# Editing a nanobody against muconolactone Delta-isomerase

The target is muconolactone Delta-isomerase: MLFHVRMDVAIPRDLDPAERDRLVAREKARALQLQEHGIWVHLWRVVGAYSNISVFDVQDTGELHDLLWSLPLFPFMRVEVTALTEHPSTQRAGQTVAEPTVRPPHT

The starting nanobody, numbered sequentially rather than by an antibody scheme: QVQLVESGGGLVQAGGSLRLSCAASGFTRAMPDMAWFRRAPGKEREFVAAIEWLDGDTYYTDSVKGRFTISRDHAKNTVSLQMNSLRPEDTAVYYCARGLRYDDDFSPELFDYWGQGTRVTVSA

Co-folded model of the target and the binder:
């Protein structure tokens, strides 16, 4: 199942800098791991904000919840989840049979 | 509704082996770490071993390195601890625990679910 997720991160200014750096490094490692396993399928920077737009491919809402909860920066996140399903007009790779051939008219 | 149930404890002579198992329900691919802790009589709970659920990287306390092996089985939703070359000082109640977050700090406070424990007694 696919879920669109927006994460807005606000790390407290008074968090110890060494602890902040440690958590950010762990967050990066977790994100890379989940991408390698095909779970975190899209990860995009929101331009100009410490935020991302992501798509996760998980089995159900319980798996998504555990995933989000496991993120090192989760205590500093606001998360917005939108469930997705296949659109009937989606064009898939390899499904294109042939485009109609249009012969240009000769002037 | 995560539940952790340990098994495999018992009485064994020094130099012997035991295999502990932790059956889990409510597991997903997304959970970060599973670990074994132990509590010896009169002591506080101490970290023994951990395994990352997805990638299988393992971590051990120094006193068990080379003797204990942690493993996981995704199909059975189990975590195991193979304990070889057992010593009387390994005598303890062993607990299975699930990590709260993806973290390399194995303090007990960072684990949100615990089993009831299984007793291991190693006689001289």
């Amino acid at each position: 199942m696919l879920f669109h997720v927006r994460m807005d991160v606000a790390i407290p200014r008074d968090l110890d800098p060494a602890e902040r750096d440690r958590l950010v490094a762990r967050e990066k490692a977790r994100a890379l791991q989940l991408q390698e396993h095909g779970i975190w399928v899209h990860l995009w920077r929101v331009v100009g904000a410490y935020s991302n737009i992501s798509v996760f491919d998980v089995q159900d809402t319980g798996e998504l919840h555990d995933l989000l909860w496991s993120l090192p920066l989760f205590p500093f996140m606001r998360v917005e989840v939108t469930a997705l399903t296949e659109h009937p007009s989606t064009q898939r790779a390899g499904q294109t049979v042939a485009e109609p051939t249009v012969r240009p008219p000769h002037t | 509704q995560v539940q952790l149930v340990e098994s495999g404890g018992g009485l064994v002579q020094a130099g012997g082996s035991l295999r502990l198992s932790c059956a889990a329900s409510g597991f997903t691919r997304a959970m970060p770490d599973m670990a074994w802790f132990r509590r010896a009589p009169g002591k506080e709970r101490e970290f023994v071993a951990a395994i990352e659920w997805l990638d299988g990287d393992t971590y051990y306390t120094d006193s068990v390195k080379g003797r204990f092996t942690i493993s996981r089985d995704h199909a059975k939703n189990t975590v195991s601890l193979q304990m070889n070359s057992l010593r009387p000082e390994d005598t303890a109640v062993y607990y299975c625990a699930r990590g709260l977050r993806y973290d390399d700090d194995f303090s007990p406070e960072l684990f949100d679910y615990w089993g009831q424990g299984t007793r291991v007694t190693v006689s001289a």

All structures and binding effects here are computed predictions, with no experimental measurements behind them.

## A30D + L54N

The binder's A30, in CDR1, rests against target D66 and L67 and hydrogen-bonds through its backbone to target R30. L54, in CDR2, lies against target Q33 and H37. What happens when both become polar?

Predicted affinity is much lower, and the starting design remains the parent sequence. The variant cannot be placed reliably on the target. One possibility is that the new aspartate is repelled by target D66, while asparagine offers less nonpolar surface than leucine.

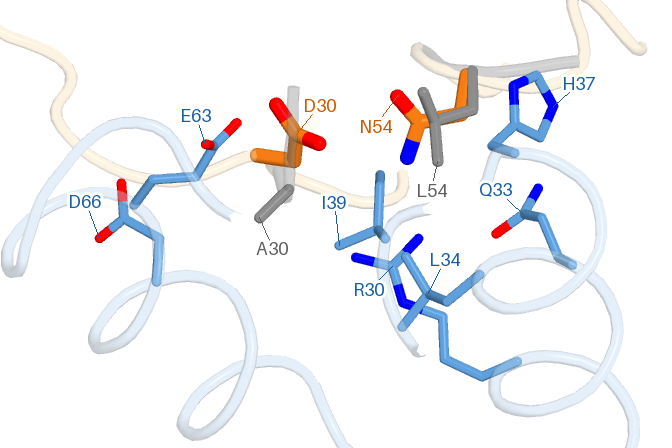
A30D + L54N overlaid on the parent's pose, with old side chains gray, new ones orange and target residues, including Q33, H37 and D66, blue. In every panel, a dashed line is a polar contact in that particular model; the discussion ignores those that don't recur across predictions.

## R101Y + D104E

In CDR3, R101 hydrogen-bonds to the backbone of target W69 and touches S70, P72 and P75. The binder's D104 pairs with target R22 and leans on R26. How do a tyrosine and a longer acid compare?

They give lower predicted affinity and no dependable pose. Glutamate keeps the negative charge, so losing arginine's flexible reach is the likelier cause, though the edits are not tested separately.

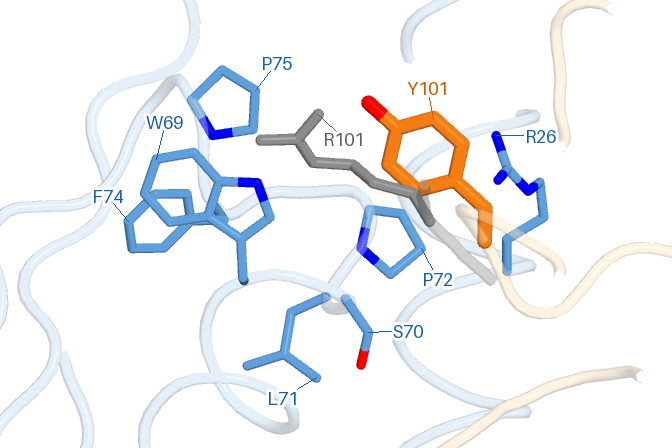
R101Y beside target W69, S70, P72 and P75.

## G26Y + L54D

The binder's G26 has no steady target contact, while L54 meets target Q33 and H37. What does a ring at the first position do alongside an acid at the second?

The pair lowers predicted affinity sharply. The binding geometry is uncertain, but aspartate may be costly to shield from water, and replacing glycine could alter the shape of CDR1.

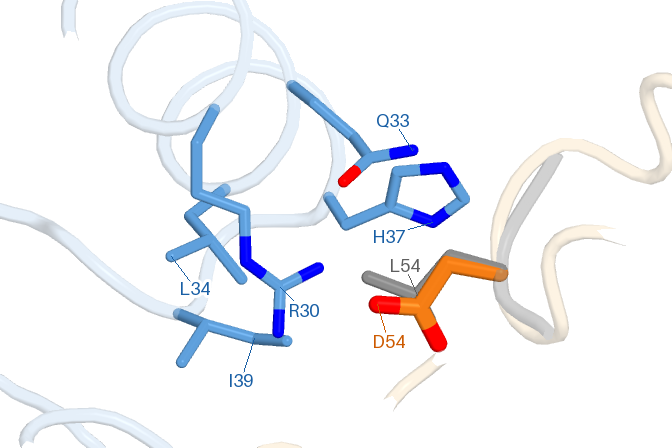
L54D overlaid on the parent's pose near target Q33, H37 and I39.

## L54W + Y102L

The binder's Y102 sits among target R26, A29, R30 and P72, sharing a backbone hydrogen bond with S70. What if it becomes leucine while L54, against target Q33 and H37, grows into tryptophan?

Affinity is predicted to be far lower, and no trustworthy pose emerges. Tryptophan may crowd its site, and leucine may be a poor substitute for a flat ring.

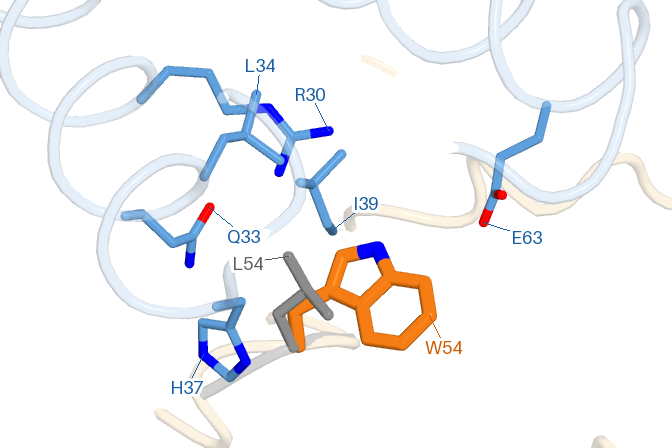
L54W overlaid on the parent's pose beside target Q33, L34 and H37.

## T28S + G99R

The binder's T28 touches target E63 and hydrogen-bonds to D66, while its G99 has no lasting partner. What comes of removing threonine's methyl group and replacing the glycine with arginine?

Predicted affinity is much higher, and both edits enter the parent sequence. Their own contacts do not explain why: S28 only grazes target E63 and D66, and R99 finds no steady partner. Elsewhere, binder P32 now meets target R30 and binder D103 meets target R26, so the loops may have settled differently.

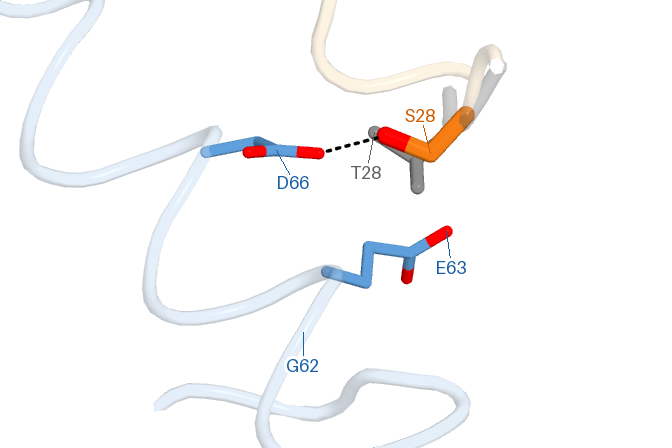
T28S next to target G62, E63 and D66.

## R29K + L54T

The binder's R29 forms a salt bridge with target E63, touches I39 and hydrogen-bonds to the backbone of D57. Its L54 now contacts target Q33, H37 and I39. Can lysine and threonine fill these roles?

Predicted affinity falls far below the parent's. T54 still touches target Q33 and H37, adding a backbone hydrogen bond to the latter, but K29 hardly reaches target E63. Positive charge alone may not replace arginine's broad hydrogen-bonding tip.

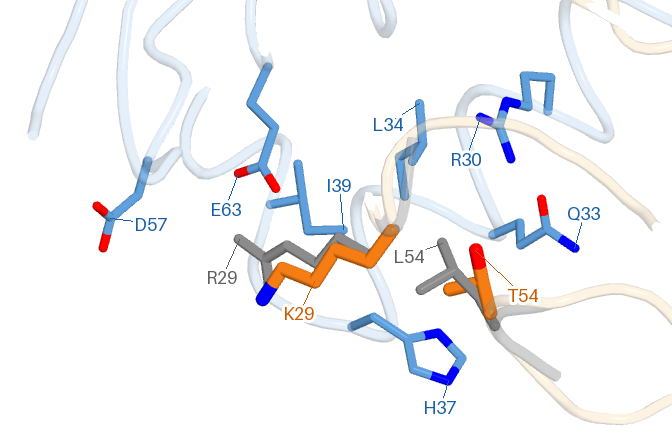
R29K + L54T with target Q33, H37, D57 and E63.

## L54E + L100S

L54 lies across target Q33, H37 and I39, whereas the binder's L100 only brushes target W69 and S70. What if both leucines give way to polar residues?

The result is much lower predicted affinity. E54 retains only target H37, and S100 skims target D66, W69 and S70. Reduced packing at binder position 54 is a plausible cause.

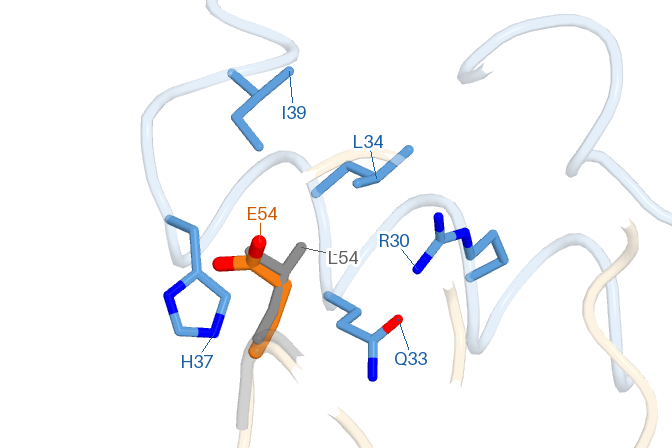
L54E facing target Q33, H37 and I39.

## P32Y + D103Y

The binder's P32 rests on target R30, and its D103 forms a salt bridge with target R26. How does tyrosine fare at both sites?

Predicted affinity drops steeply. Y32 hydrogen-bonds to target R26, but Y103 has no stable contact, and binder E52 loses its hydrogen bond to target Q33. The new bond probably cannot repay the loss of a charge pair and the disturbance nearby.

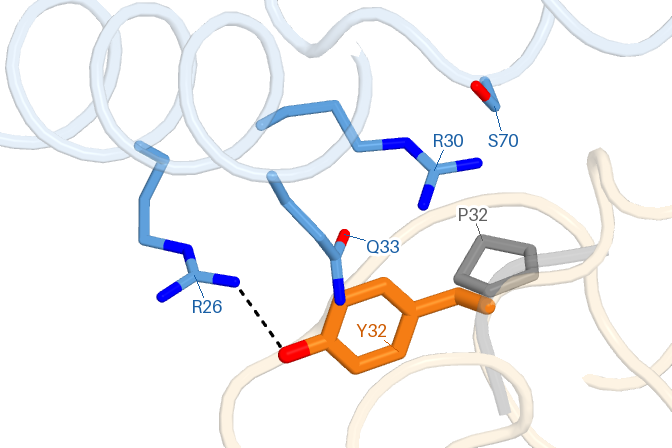
P32Y among target R26, R30, Q33 and S70.

## P32D + D103W

Suppose P32, beside target R30, becomes an acid, while D103, paired with target R26, becomes tryptophan. Can the negative charge move between loops?

This variant also has far lower predicted affinity. D32 makes only glancing contact with target R30 and Q33, and W103 lies against target R26 without a salt bridge. Being near an arginine is apparently not enough for an acid to pair with it.

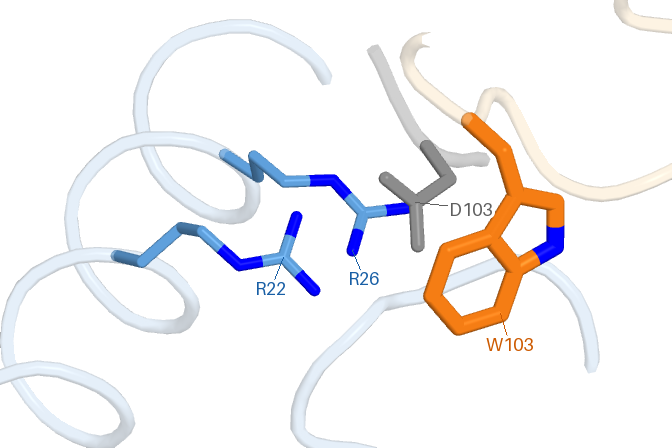
D103W alongside target R22 and R26.

## A30K + Y102G

The binder's small A30 fits against target D66 and L67. Its Y102 touches target R30 and P72 and bonds to the backbone of S70. What follows from lengthening one side chain and removing the other?

Computed affinity is much lower. K30 forms a salt bridge with target E63, while binder R29 loses its own bridge to that residue and its contacts with target I39 and D57. G102 offers only a backbone hydrogen bond to target R26. Lysine seems to displace its neighbor, and glycine cannot supply the ring's packing.

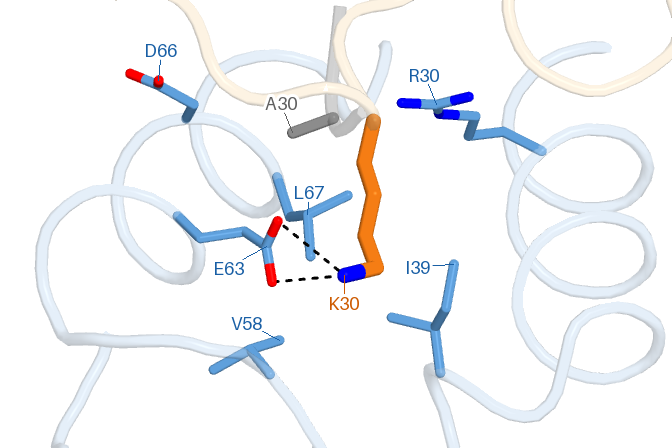
A30K near target I39, E63, D66 and L67.

## E52H + Y102F

The binder's E52 hydrogen-bonds to target Q33, and its Y102 lies against target R30 and P72. Does it matter if the acid becomes histidine and the ring loses its hydroxyl?

Predicted affinity is about the same, so the parent sequence stays. H52 scarcely meets target Q33, while F102 touches target A29, R30 and P72 and keeps the backbone bond to S70. This suggests that the ring matters more than its hydroxyl.

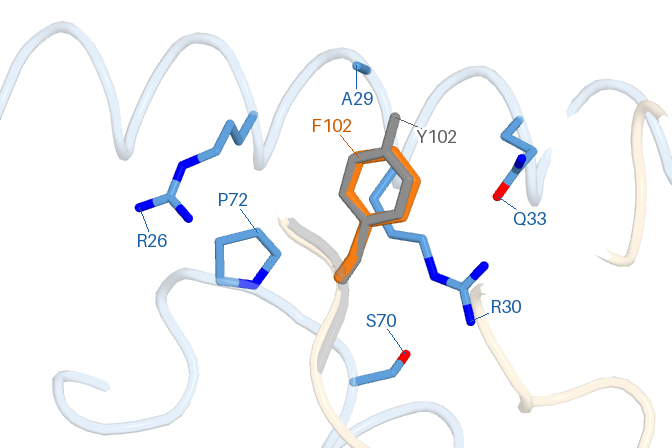
Y102F amid target A29, R30, S70 and P72.

## D33Y + L100A

The binder's D33 makes no consistent target contact, and its L100 only grazes target W69 and S70. What is the effect of a ring at 33 and a smaller side chain at 100?

Predicted affinity is higher, and both edits join the parent sequence. Y33 hydrogen-bonds to target R26, which gives up its salt bridge with binder D103. A100 remains marginal, while binder R101 regains contact with target S70. Tyrosine's longer reach may account for the gain, though alanine could contribute.

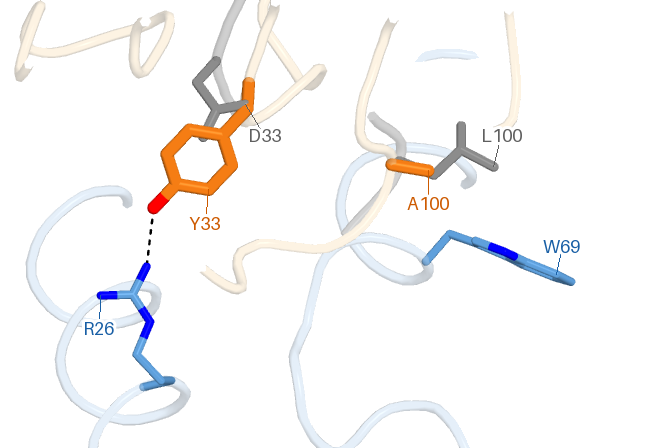
D33Y + L100A with target R26 and W69.

## D104T + D112Q

The binder's D104 now only skims target R22 and R26, and its D112 has no steady contact. What does neutralizing both acids do?

It leaves predicted affinity essentially unchanged, and neither edit is kept. T104 brushes target R26 and Q112 finds no partner, so these charges probably add little to the interface.

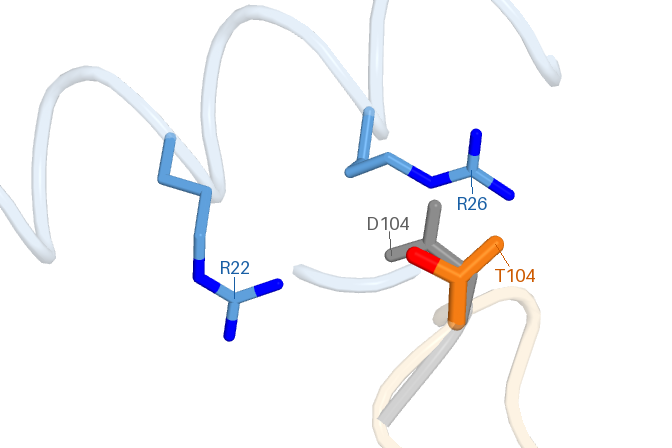
D104T near target R22 and R26.

## S28K + R101N

In the current parent, S28 touches target E63 and hydrogen-bonds to D66. The binder's R101 bonds to the backbone of target W69 and stretches over S70, L71, P72 and P75. How do lysine and asparagine serve here?

Predicted affinity comes out lower. K28 makes no steady contact despite the nearby acids, and N101 has just a hydrogen bond to the backbone of target L71. Asparagine is probably too short to cover the same surface, and the lost serine bond may also count.

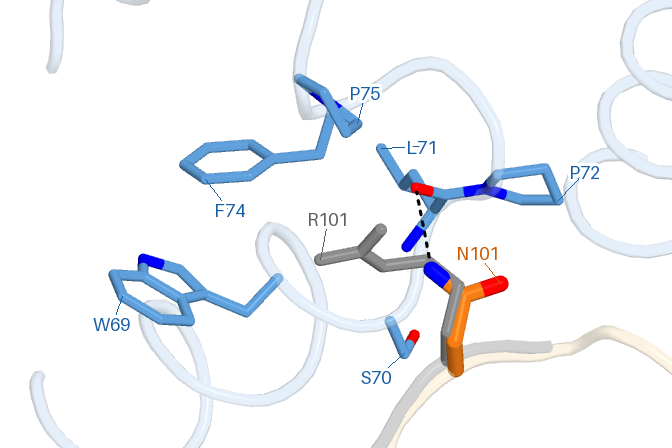
R101N beside target W69, L71, P72 and P75.

## P32A + A100L

The binder's P32 contacts target R30 and S70, while its A100 hardly reaches target W69 and S70. What if the proline becomes alanine and leucine returns at 100?

Predicted affinity holds roughly level, and the parent sequence is retained. A32 loses steady contact, while L100 settles against target D66, W69 and S70. The effects may cancel, or both may be small.

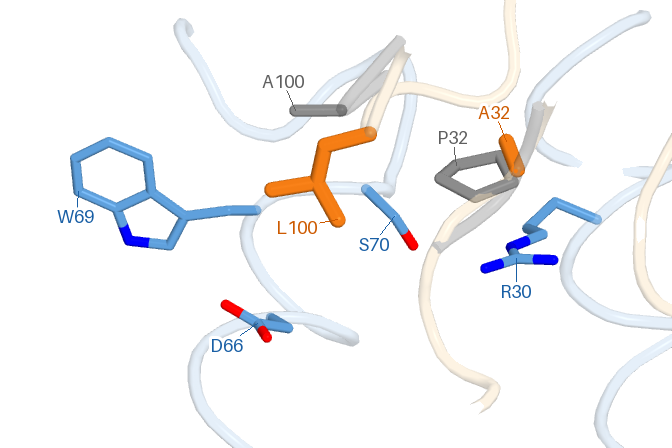
P32A + A100L with target R30, D66, W69 and S70.

## R101D + D103R

The binder's R101 spans the target from W69 to P75, and its D103 now pairs with target R22. What happens when the two swap side chains?

The swap gives much lower predicted affinity. D101 touches only target S70, and R103 lies against target L23 and P72. Although binder D104 picks up a salt bridge with target R22, that likely cannot offset the reduced coverage at 101 and a positive charge near the target's arginines.

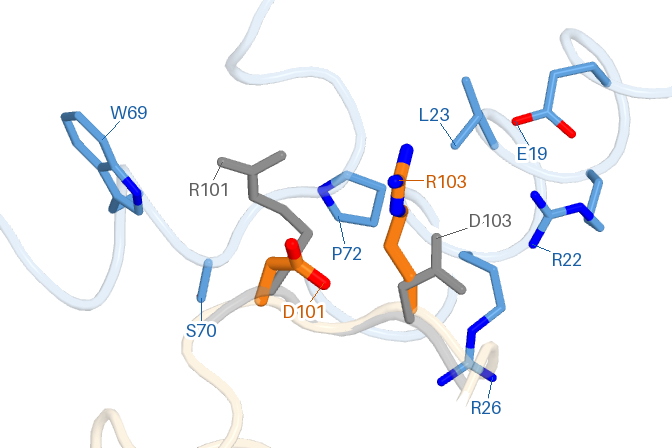
R101D + D103R among target R22, L23, S70 and P72.

## L54Y + D103Q

L54 sits against target Q33 and H37, and the binder's D103 holds its salt bridge to target R22. How does a ring at 54 combine with a neutral amide at 103?

Modelled affinity is far lower. Y54 reaches more of the target, touching Q33, L34, H37 and I39, while Q103 rests on target P72 with no charge pair. The missing salt bridge may outweigh the added packing, or the larger ring may itself fit poorly.

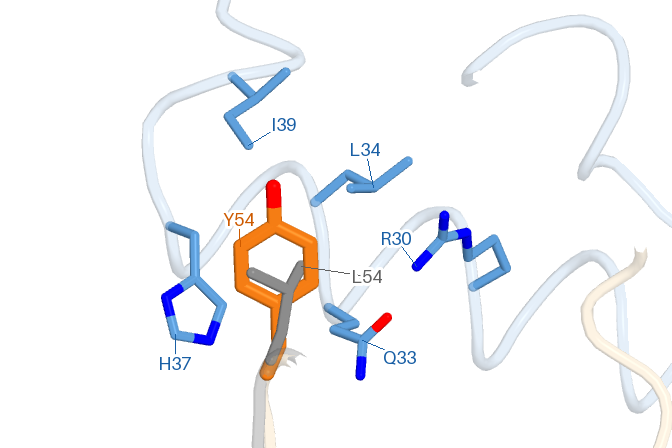
L54Y against target Q33, L34, H37 and I39.

## S28V + Y102H

The binder's S28 hydrogen-bonds to target D66, and its Y102 nestles among target R26, A29, R30 and P72. What do valine and a smaller, more polar ring bring?

They bring much lower predicted affinity. V28 touches target E63 but lacks the bond to D66. H102 hydrogen-bonds to target R26 and keeps its contacts with R30 and S70, yet loses A29 and P72. The new polar contacts seem not to make up for the lost ring packing and serine hydroxyl.

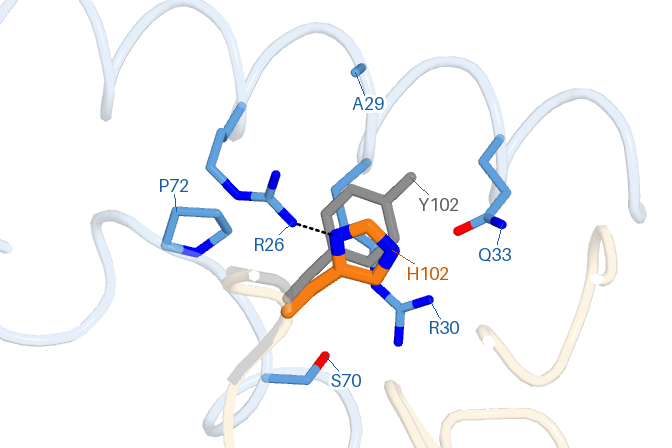
Y102H surrounded by target R26, A29, R30 and P72.

## T28S + D33Y + G99R + L100A

The best design comes from the D33Y + L100A trial and also carries T28S + G99R. Its predicted affinity is much higher than the starting nanobody's, and its interface is modelled with confidence.

Its sequence is: QVQLVESGGGLVQAGGSLRLSCAASGFSRAMPYMAWFRRAPGKEREFVAAIEWLDGDTYYTDSVKGRFTISRDHAKNTVSLQMNSLRPEDTAVYYCARRARYDDDFSPELFDYWGQGTRVTVSA

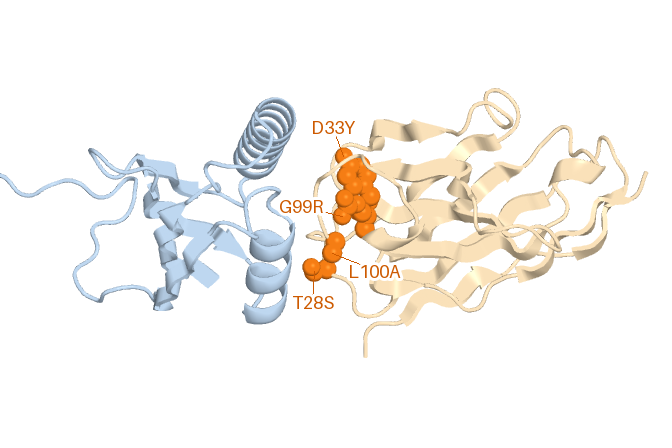
The whole final complex, with the target pale blue, the binder pale orange and side chains that differ from the start as orange spheres.

## What this target wants from a binder

Every trial changes two residues, so preferences at single positions are inferences.

In CDR1, the predictions favor a small hydroxyl-bearing residue at 28 for target D66, arginine at 29 for target E63 and I39, and alanine at 30 against target D66 and L67. Tyrosine at 33 adds a hydrogen bond to target R26. In CDR2, they favor leucine at 54 against target Q33 and H37, which also hydrogen-bond to the binder's unedited D55.

In CDR3, the preferred pattern is a long arginine at 101 across target W69 to P75, tyrosine or phenylalanine at 102 against target R30 and P72, and aspartate at 103 near target R22 and R26. Binder R99 arrives with a large predicted gain, but its role is unexplained. Binder positions 52, 100, 104 and 112 appear more tolerant.

The predictions argue against charged residues at binder position 30, polar or bulky replacements at 54, shortening 101, giving up the six-membered ring at 102 and removing the acid at 103. A new contact is no guarantee of higher predicted affinity, especially when an existing salt bridge or close packing is lost along the way.